A tyrosine set among arginines marked the largely helical binding site on small ribosomal subunit protein bS20, the target of this nanobody.

Target sequence: MANHYSALKRARQTETRTARNRANTSRMRTQLRALRTAIAGGDAAQVKTEFSGTVSLLDKAVQKGVLHKNTASRYKARLSARVKAKTSK

Starting nanobody: QVQLQESGGGLVQAGGSLRLSCTVSGRTDIDDAMGWFRQAAGKGREFVAAMEVYFENTYHTDSVKGRFTISKDSAKNTMYLQMNSLKPEDTAVYYCAHGRLNDDNPYSLVPYNWGQGTQVTVSS

Co-folded model of the target and the binder:
Amino acid sequence: MANHYSALKRARQTETRTARNRANTSRMRTQLRALRTAIAGGDAAQVKTEFSGTVSLLDKAVQKGVLHKNTASRYKARLSARVKAKTSK
Amino acid sequence: QVQLQESGGGLVQAGGSLRLSCTVSGRTDIDDAMGWFRQAAGKGREFVAAMEVYFENTYHTDSVKGRFTISKDSAKNTMYLQMNSLKPEDTAVYYCAHGRLNDDNPYSLVPYNWGQGTQVTVSS
């Protein structure tokens, strides 16, 4: 019967996470745009620079408790695969 | 508070295509997701597809993989579901949903908000 427990957990987490994430969301949105621009048009060196910045923000968000470590790890893995495809040589 | 407005439903022949839209307003967080559920007559709502708002990774239920594509236009704050190769069994009311993917299972969208729904009918 995971549905009942999961629903209560989701409601509580939503309220708390929404209130705490505002400033971190703004910084991350700006960084992700820079990374995506670099990937789309990009110089491999610029892609590596922007990926490092993105990883740094994700790690800081985990340290601050605004992002769960498993979620951050999933994000990093997916971004790393995109970066590897662009910079393989 | 996130608010959702769907559009784009309608009647289409089997094998055809349709694009649903969901306009999103309000603030979203770093780990928010948007998605689509559907409800066929006499059945419960079922997950169709989801996209992470900021990281844009996408997830589709197996029965729509390769046929449906979730995407977004950030400038318009609009999420889309492109539905190709439609089958009569895709007939349902489609709901836009806002929520969060489960931290341990990203194929499990946990919704906070729903749209009103838009009817999709696929005829043979």

All structures and outcomes were computed, not measured, and the predicted effects on binding may be mistaken. Numbering runs sequentially along each chain, not by an antibody scheme.

Initially, the binder's Phe55 lay against target Met28, Leu32, Leu79 and that tyrosine, Tyr75. Each variant was built from the best design so far, the incumbent, and compared with it.

## Variant 1

With F55V, D103N and V110E, the binder was predicted to bind about as strongly, and the starting design stayed. The pose shifted: Val55 met target Thr25 and Val66 instead of phenylalanine's hydrophobic patch. Asn103 traded target His68 and Thr71 for hydrogen bonds to Ser26, Arg29 and Thr30, perhaps compensating. Position 110 remained without a steady partner.

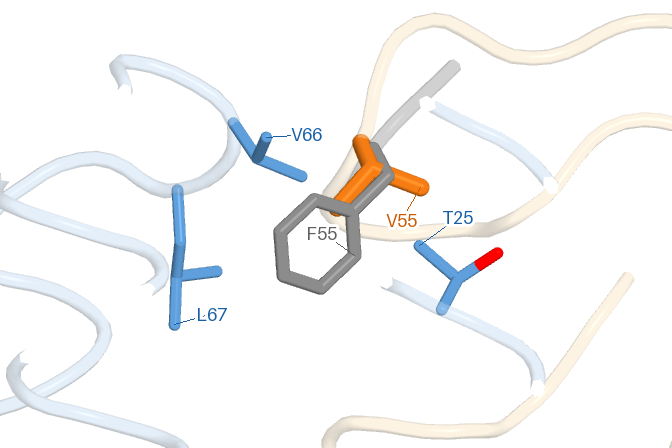
F55V near target Thr25, Val66 and Leu67, with the old binder overlaid on the new pose (old side chain gray, new orange, target blue). Only one of the repeated predictions is pictured each time, with dashes for its possible hydrogen bonds; only those that persist from model to model count as bonds in the text.

## Variant 2

D31L, Y59F and D103Y greatly weakened the predicted interaction, leaving no reliable pose. They removed Asp31's salt bridge to target Arg17 and the groups through which Tyr59 and Asp103 hydrogen-bonded to target Arg78 and Thr71. Any of these polar losses could have mattered.

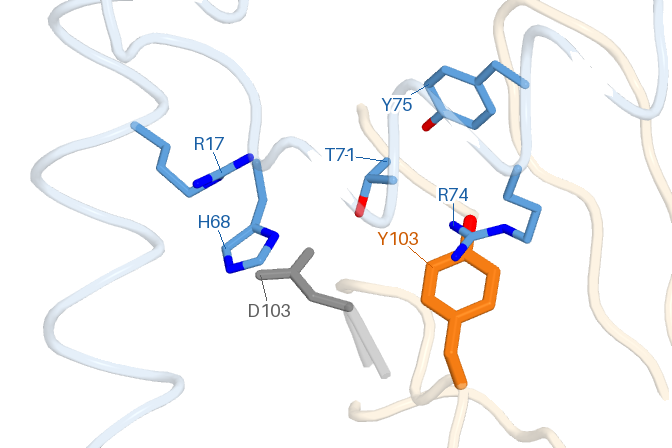
D103Y, overlaid on the earlier pose, near target His68, Thr71 and Arg74.

## Variant 3

Predicted engagement by the I30L, D104Y and Y107N variant intensified, making it the incumbent. In a shifted pose, Leu30 kept isoleucine's contact with target Met28 and added Leu67 and Thr25, the latter with a backbone hydrogen bond. Asp104 had grazed target Asn70, whereas Tyr104 packed against and hydrogen-bonded to target His68. Position 107 stayed uninvolved. Broader packing plausibly helped, though no change was isolated.

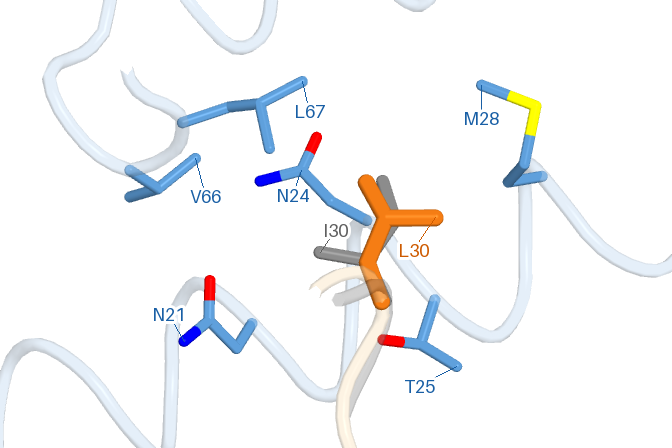
I30L near target Thr25, Met28 and Leu67.

## Variant 4

Engineered into the incumbent, D29G, P106L and P111V sharply loosened predicted binding. Asp29 had rested on target Asn21 and Pro106 on target Arg74, while Pro111 had no steady contact. Adding glycine while removing prolines may have over-relaxed the loops, but no dependable pose emerged to check.

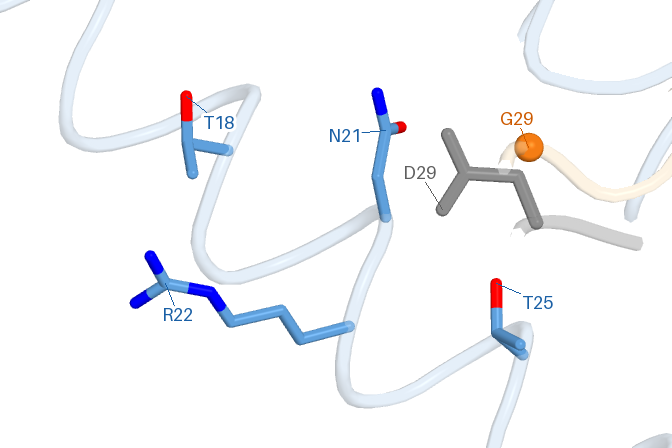
D29G near target Asn21, Arg22 and Thr25.

## Variant 5

Against the target, D29E, E56Y and Y59P made for a far worse predicted binder, with no credible placement. Asp29 had contacted target Asn21, and Glu56 had only brushed target Arg78. Proline could not supply Tyr59's hydrogen bond to target Arg74 and may also have distorted the backbone.

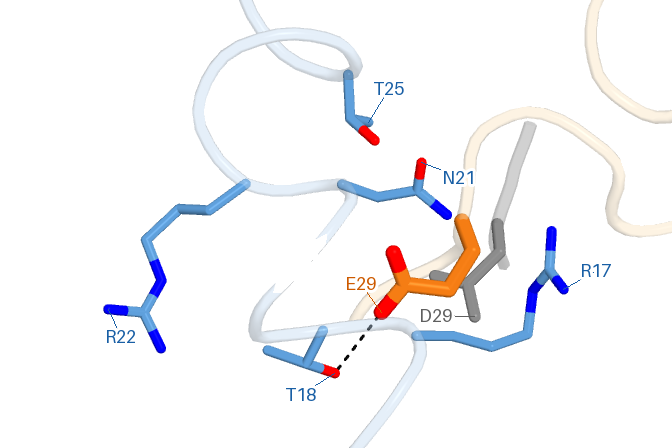
D29E near target Arg17, Asn21 and Arg22.

## Variant 6

After L30M, F55L and Y104F, the binder was expected to hold on much more loosely, and its pose was uncertain. Although conservative, the changes altered Leu30's shape beside target Met28 and Leu67, removed Phe55's ring from the hydrophobic patch, and deleted the hydroxyl of Tyr104, which had hydrogen-bonded to target His68. Hydrophobicity alone appeared insufficient.

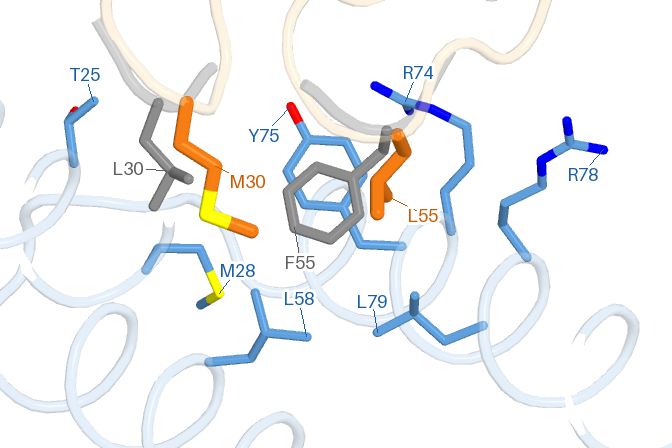
F55L and L30M, overlaid on the earlier pose, near target Met28, Tyr75 and Leu79.

## Variant 7

Given N57D, L101I and P106L, the binder was predicted to bind more strongly, and it became the incumbent. Asp57 kept asparagine's packing on target Arg78 and added salt bridges to Arg78 and Arg82, suiting this basic surface. Position 106 still packed against target Arg74, and position 101 still skimmed it. The binder's Glu52 and Glu56 gained bonds to target Tyr75 and Arg36 respectively, while hydrogen bonds to target His68 and Asn70 were lost.

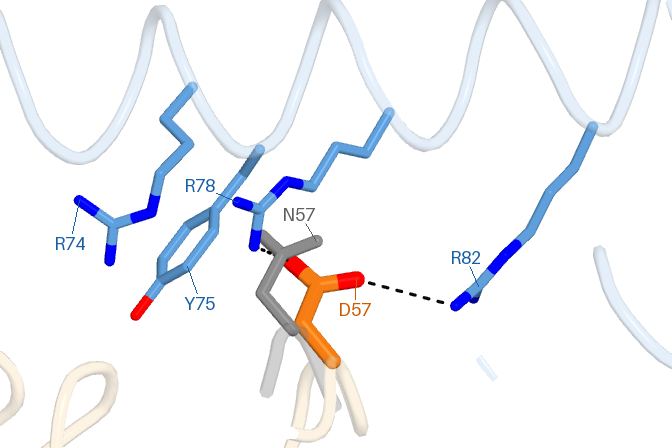
N57D near target Arg78 and Arg82.

## Variant 8

Y54F, I101V and L106E severely weakened the modelled interaction and gave no trustworthy pose. Tyr54 had lain on target Thr25 and Arg29, with a backbone hydrogen bond to Arg36 that phenylalanine could in principle keep. Ile101 had grazed target Arg74 and Leu106 had packed on it, so offering that arginine a glutamate did not rescue this combination.

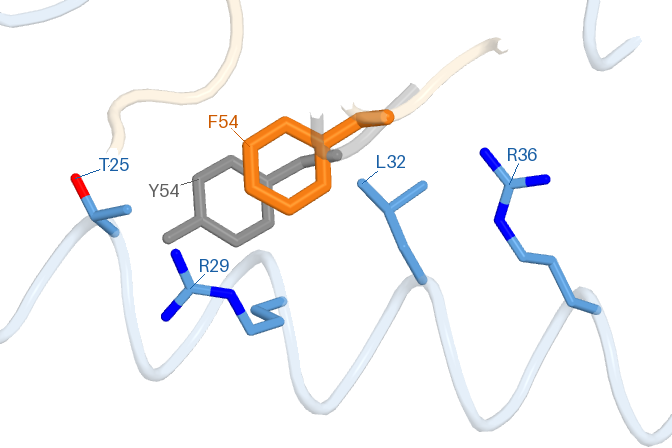
Y54F near target Thr25, Arg29 and Arg36.

## Variant 9

Computed engagement by the D29G, V53I and P111V variant rose, and all were carried forward. The contacts did not explain why: Gly29 kept only aspartate's faint touch on target Thr25, and positions 53 and 111 had no steady partners. D29G and P111V had also been in variant 4, so their effect apparently depended on the surrounding sequence.

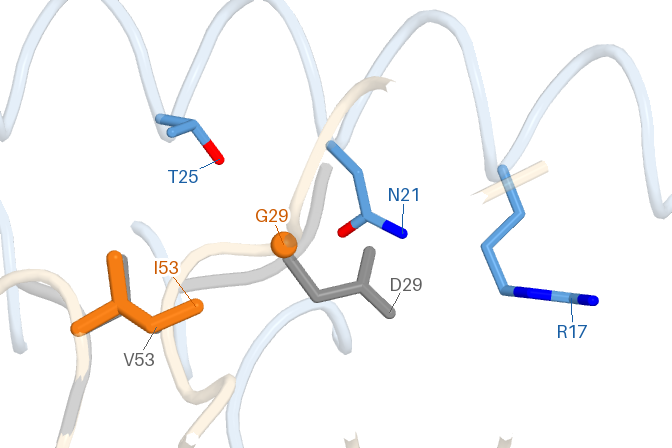
D29G and V53I, with target Arg17, Asn21 and Thr25.

## Variant 10

Introduced alone, the reversion L106P loosened predicted binding. Leucine had packed against target Arg74, whereas proline now made no steady contact, and the binder's Asp103 lost its packing on target Thr71. Leucine's longer side chain probably reached the arginine better in this background.

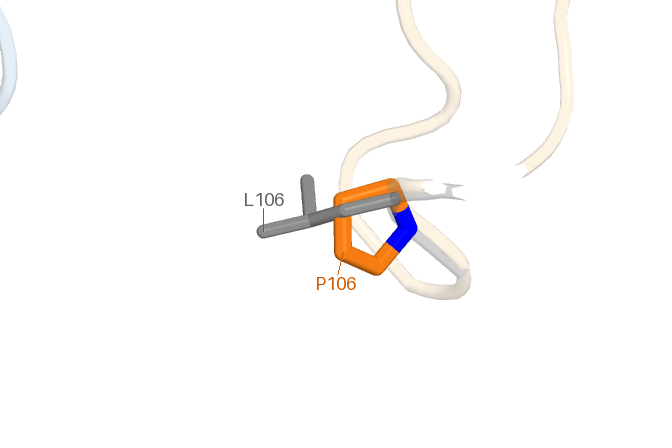
L106P, with the old binder overlaid on the new pose and no target residue close enough to draw.

## Variant 11

L30H, D31F and D103H made for a much poorer predicted binder that could not be placed reliably. Rings replaced Leu30, against target Met28 and Leu67, and Asp31, against target Leu67 and Tyr75. Asp103 had hydrogen-bonded to target Thr71 and formed a salt bridge with Arg74, a pairing unavailable to histidine.

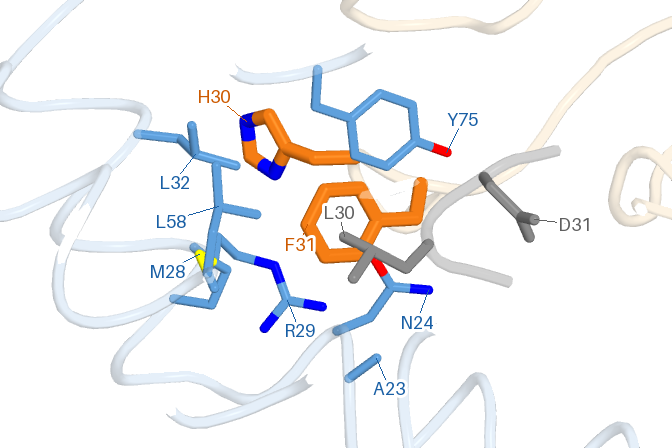
D31F and L30H near target Met28, Leu32 and Tyr75.

## Variant 12

After E52F, F55Y and D103L, the modelled hold was far looser, with no convincing pose. Glu52 and Asp103 had both formed salt bridges with target Arg74, and both became nonpolar. Tyr55 also added a hydroxyl to a ring that had sat among target Met28, Leu32, Leu58, Tyr75 and Leu79, where a polar group might be unwelcome.

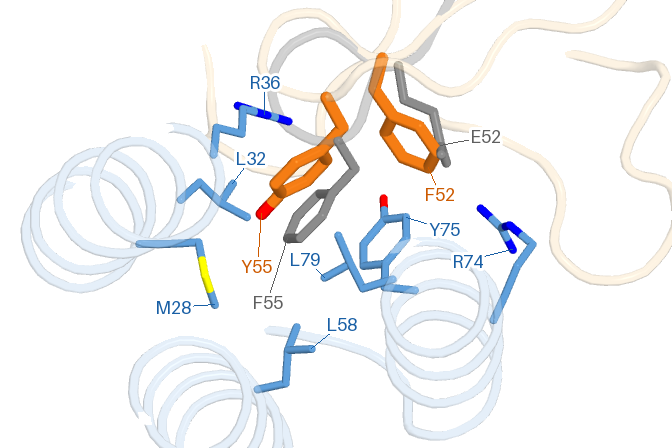
F55Y and E52F, overlaid on the earlier pose, near target Leu32, Arg74 and Tyr75.

## Variant 13

With E52Y alone, the binder was predicted to bind far less strongly, and no reliable pose remained. Glu52 had combined a salt bridge to target Arg74 with hydrogen bonding and packing on target Tyr75. Lost charge, added bulk or both probably explained the drop.

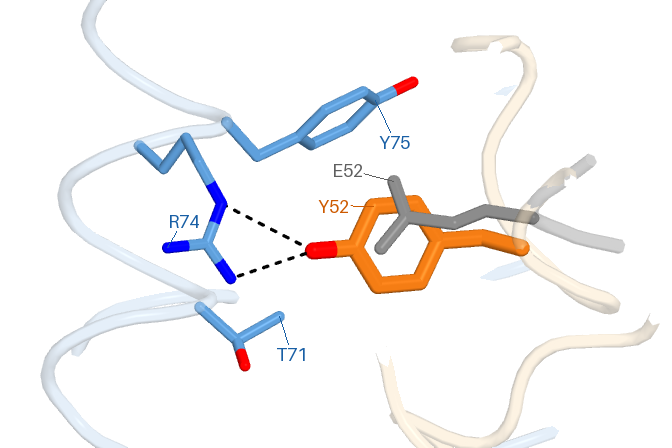
E52Y near target Thr71, Arg74 and Tyr75.

## Variant 14

T28L, G29A and Y59W greatly weakened the predicted interaction. Positions 28 and 29 grazed target Thr25 before and after. Tyr59 had hydrogen-bonded to target Arg74 and Arg78, but Trp59, bulkier and lacking the hydroxyl, made no steady contact, making it the likeliest cause. The binder's Asp103 and Leu106 also let go of target Thr71 and Arg74 respectively.

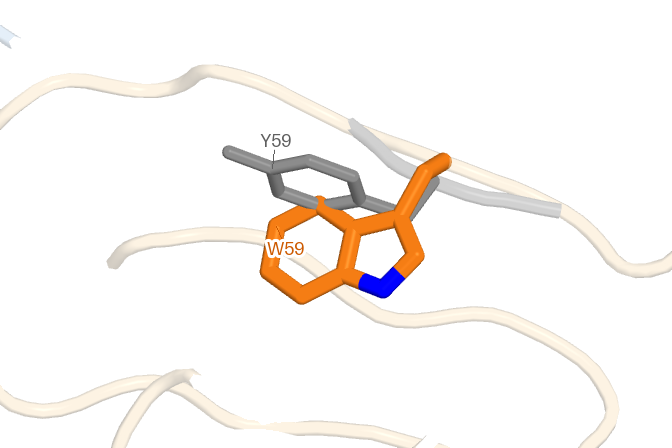
Y59W, with the old binder overlaid on the new pose and no target residue close enough to draw.

## Variant 15

Predicted engagement by the Y54G, D57E and Y104N variant waned steeply, leaving the pose unresolved. Glycine removed the ring covering target Thr25 and Arg29. Glu57 kept the charge that had paired with target Arg78 but lengthened its reach, and Asn104 shortened a residue hydrogen-bonded to target Asn70. Their effects could not be separated.

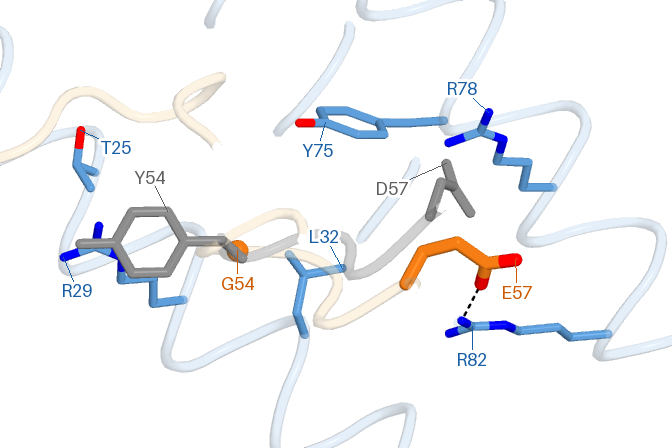
Y54G and D57E near target Arg29, Arg78 and Arg82.

## Variant 16

Placed in the incumbent, Y59R loosened predicted binding. Tyrosine's hydrogen bonds to target Arg74 and Arg78 gave way to a positive charge beside both, which probably repelled them. The binder's Glu52 gained a salt bridge to target Arg78, but hydrogen bonds to target Thr25 and Thr71 disappeared.

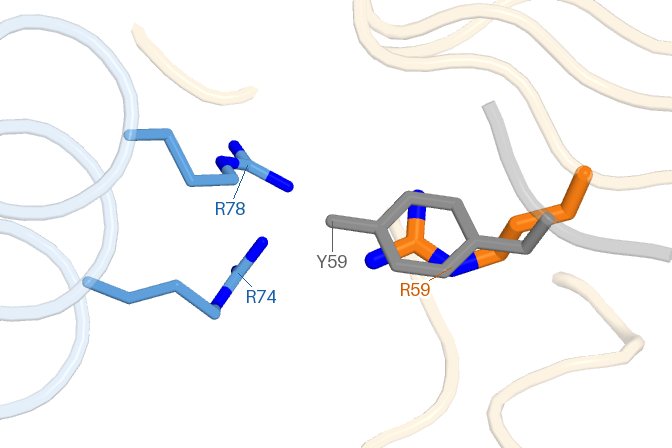
Y59R near target Arg74 and Arg78.

## Variant 17

L30Q, D31M and E52W made for a far weaker predicted binder with no dependable pose. Gln30 brought polarity to the contact with target Met28 and Leu67, and Met31 replaced a short acid beside target Tyr75. Trp52 removed a salt bridge to target Arg74, consistent with the other aromatics tried there.

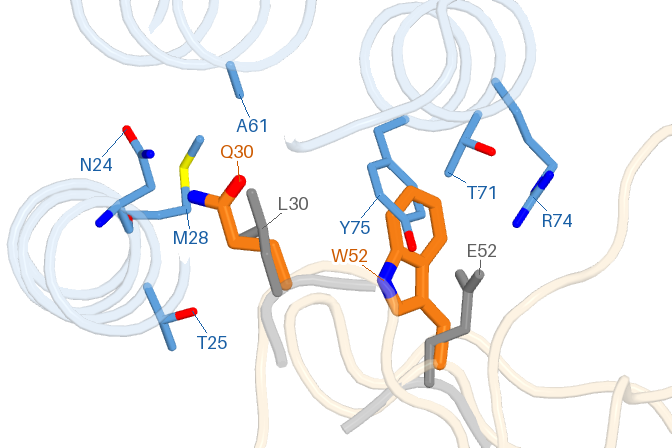
L30Q and E52W, overlaid on the earlier pose, near target Met28, Arg74 and Tyr75.

## Variant 18

After D31T, Y54W and F55H, the binder was expected to hold on far more loosely, and its placement was unclear. Thr31 removed the acid beside target Leu67 and Tyr75, and Trp54 enlarged the ring over target Thr25 and Arg29. The smaller, more polar His55 probably suited the hydrophobic patch poorly.

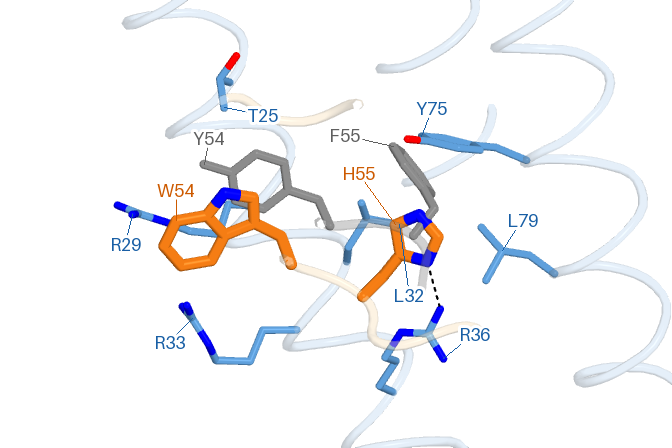
F55H and Y54W near target Arg29, Leu32 and Tyr75.

## Variant 19

Edited by M34I, the binder was predicted to bind more strongly, and the change was kept. Neither residue steadily touched the target. The binder's Glu56 regained packing on target Arg36, while Leu30 lost its backbone hydrogen bond to target Thr25. The benefit was presumably indirect, perhaps through loop support.

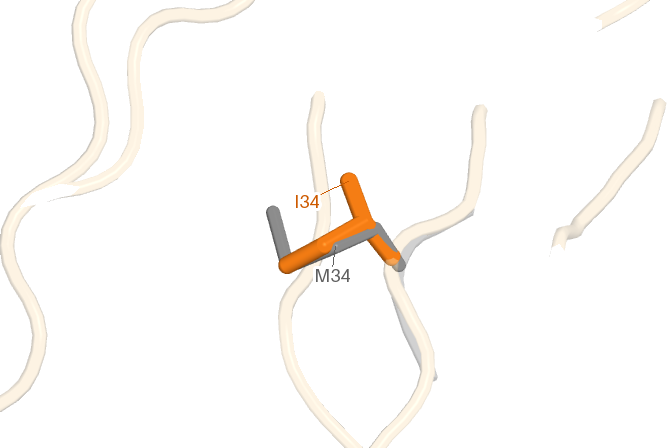
M34I, with no target residue close enough to draw.

## Overall best design

Variant 19 ranked highest, with predicted binding far better than at the start, although confidence in its interface was only moderate. It carried D29G, I30L, M34I, V53I, N57D, L101I, D104Y, P106L, Y107N and P111V.

Final nanobody: QVQLQESGGGLVQAGGSLRLSCTVSGRTGLDDAIGWFRQAAGKGREFVAAMEIYFEDTYHTDSVKGRFTISKDSAKNTMYLQMNSLKPEDTAVYYCAHGRINDYNLNSLVVYNWGQGTQVTVSS

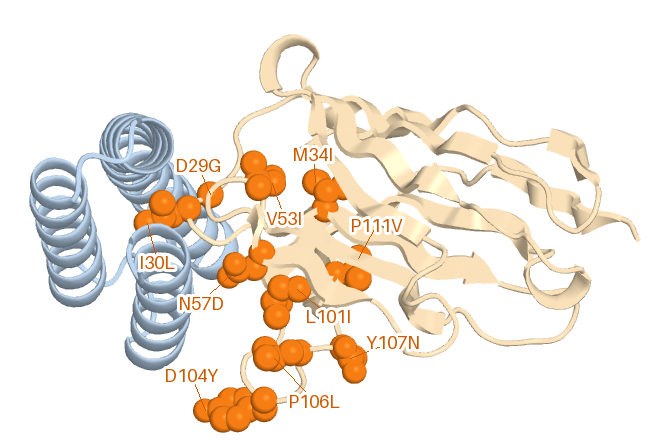
The final complex, with the target pale blue, the binder pale orange and side chains differing from the start as orange spheres.

## What the predictions favored

The predictions favored a hydrophobic center bordered by acids, largely supplied by CDR2. Phe55 covered target Met28, Leu32, Leu58, Tyr75 and Leu79, supported by Leu30 on target Met28, Val66 and Leu67 and by Tyr54's ring on target Thr25 and Arg29. Among the binder's acids, Glu52 and Asp103 paired with target Arg74, Glu56 with Arg36, and Asp57 with Arg78 and Arg82. Tyr59 offered these basic surroundings neutral hydrogen bonds, and Leu106 added aliphatic packing on target Arg74.

Single changes gave the firmest guidance: keep glutamate at 52, tyrosine at 59 and leucine at 106, and prefer isoleucine to methionine at 34. The predictions disfavored aromatics at 52, positive charge at 59 and, in the later background, proline at 106. Bulky replacements for Asp103 and polar residues at 30 or 55 also fared poorly, though only in combinations.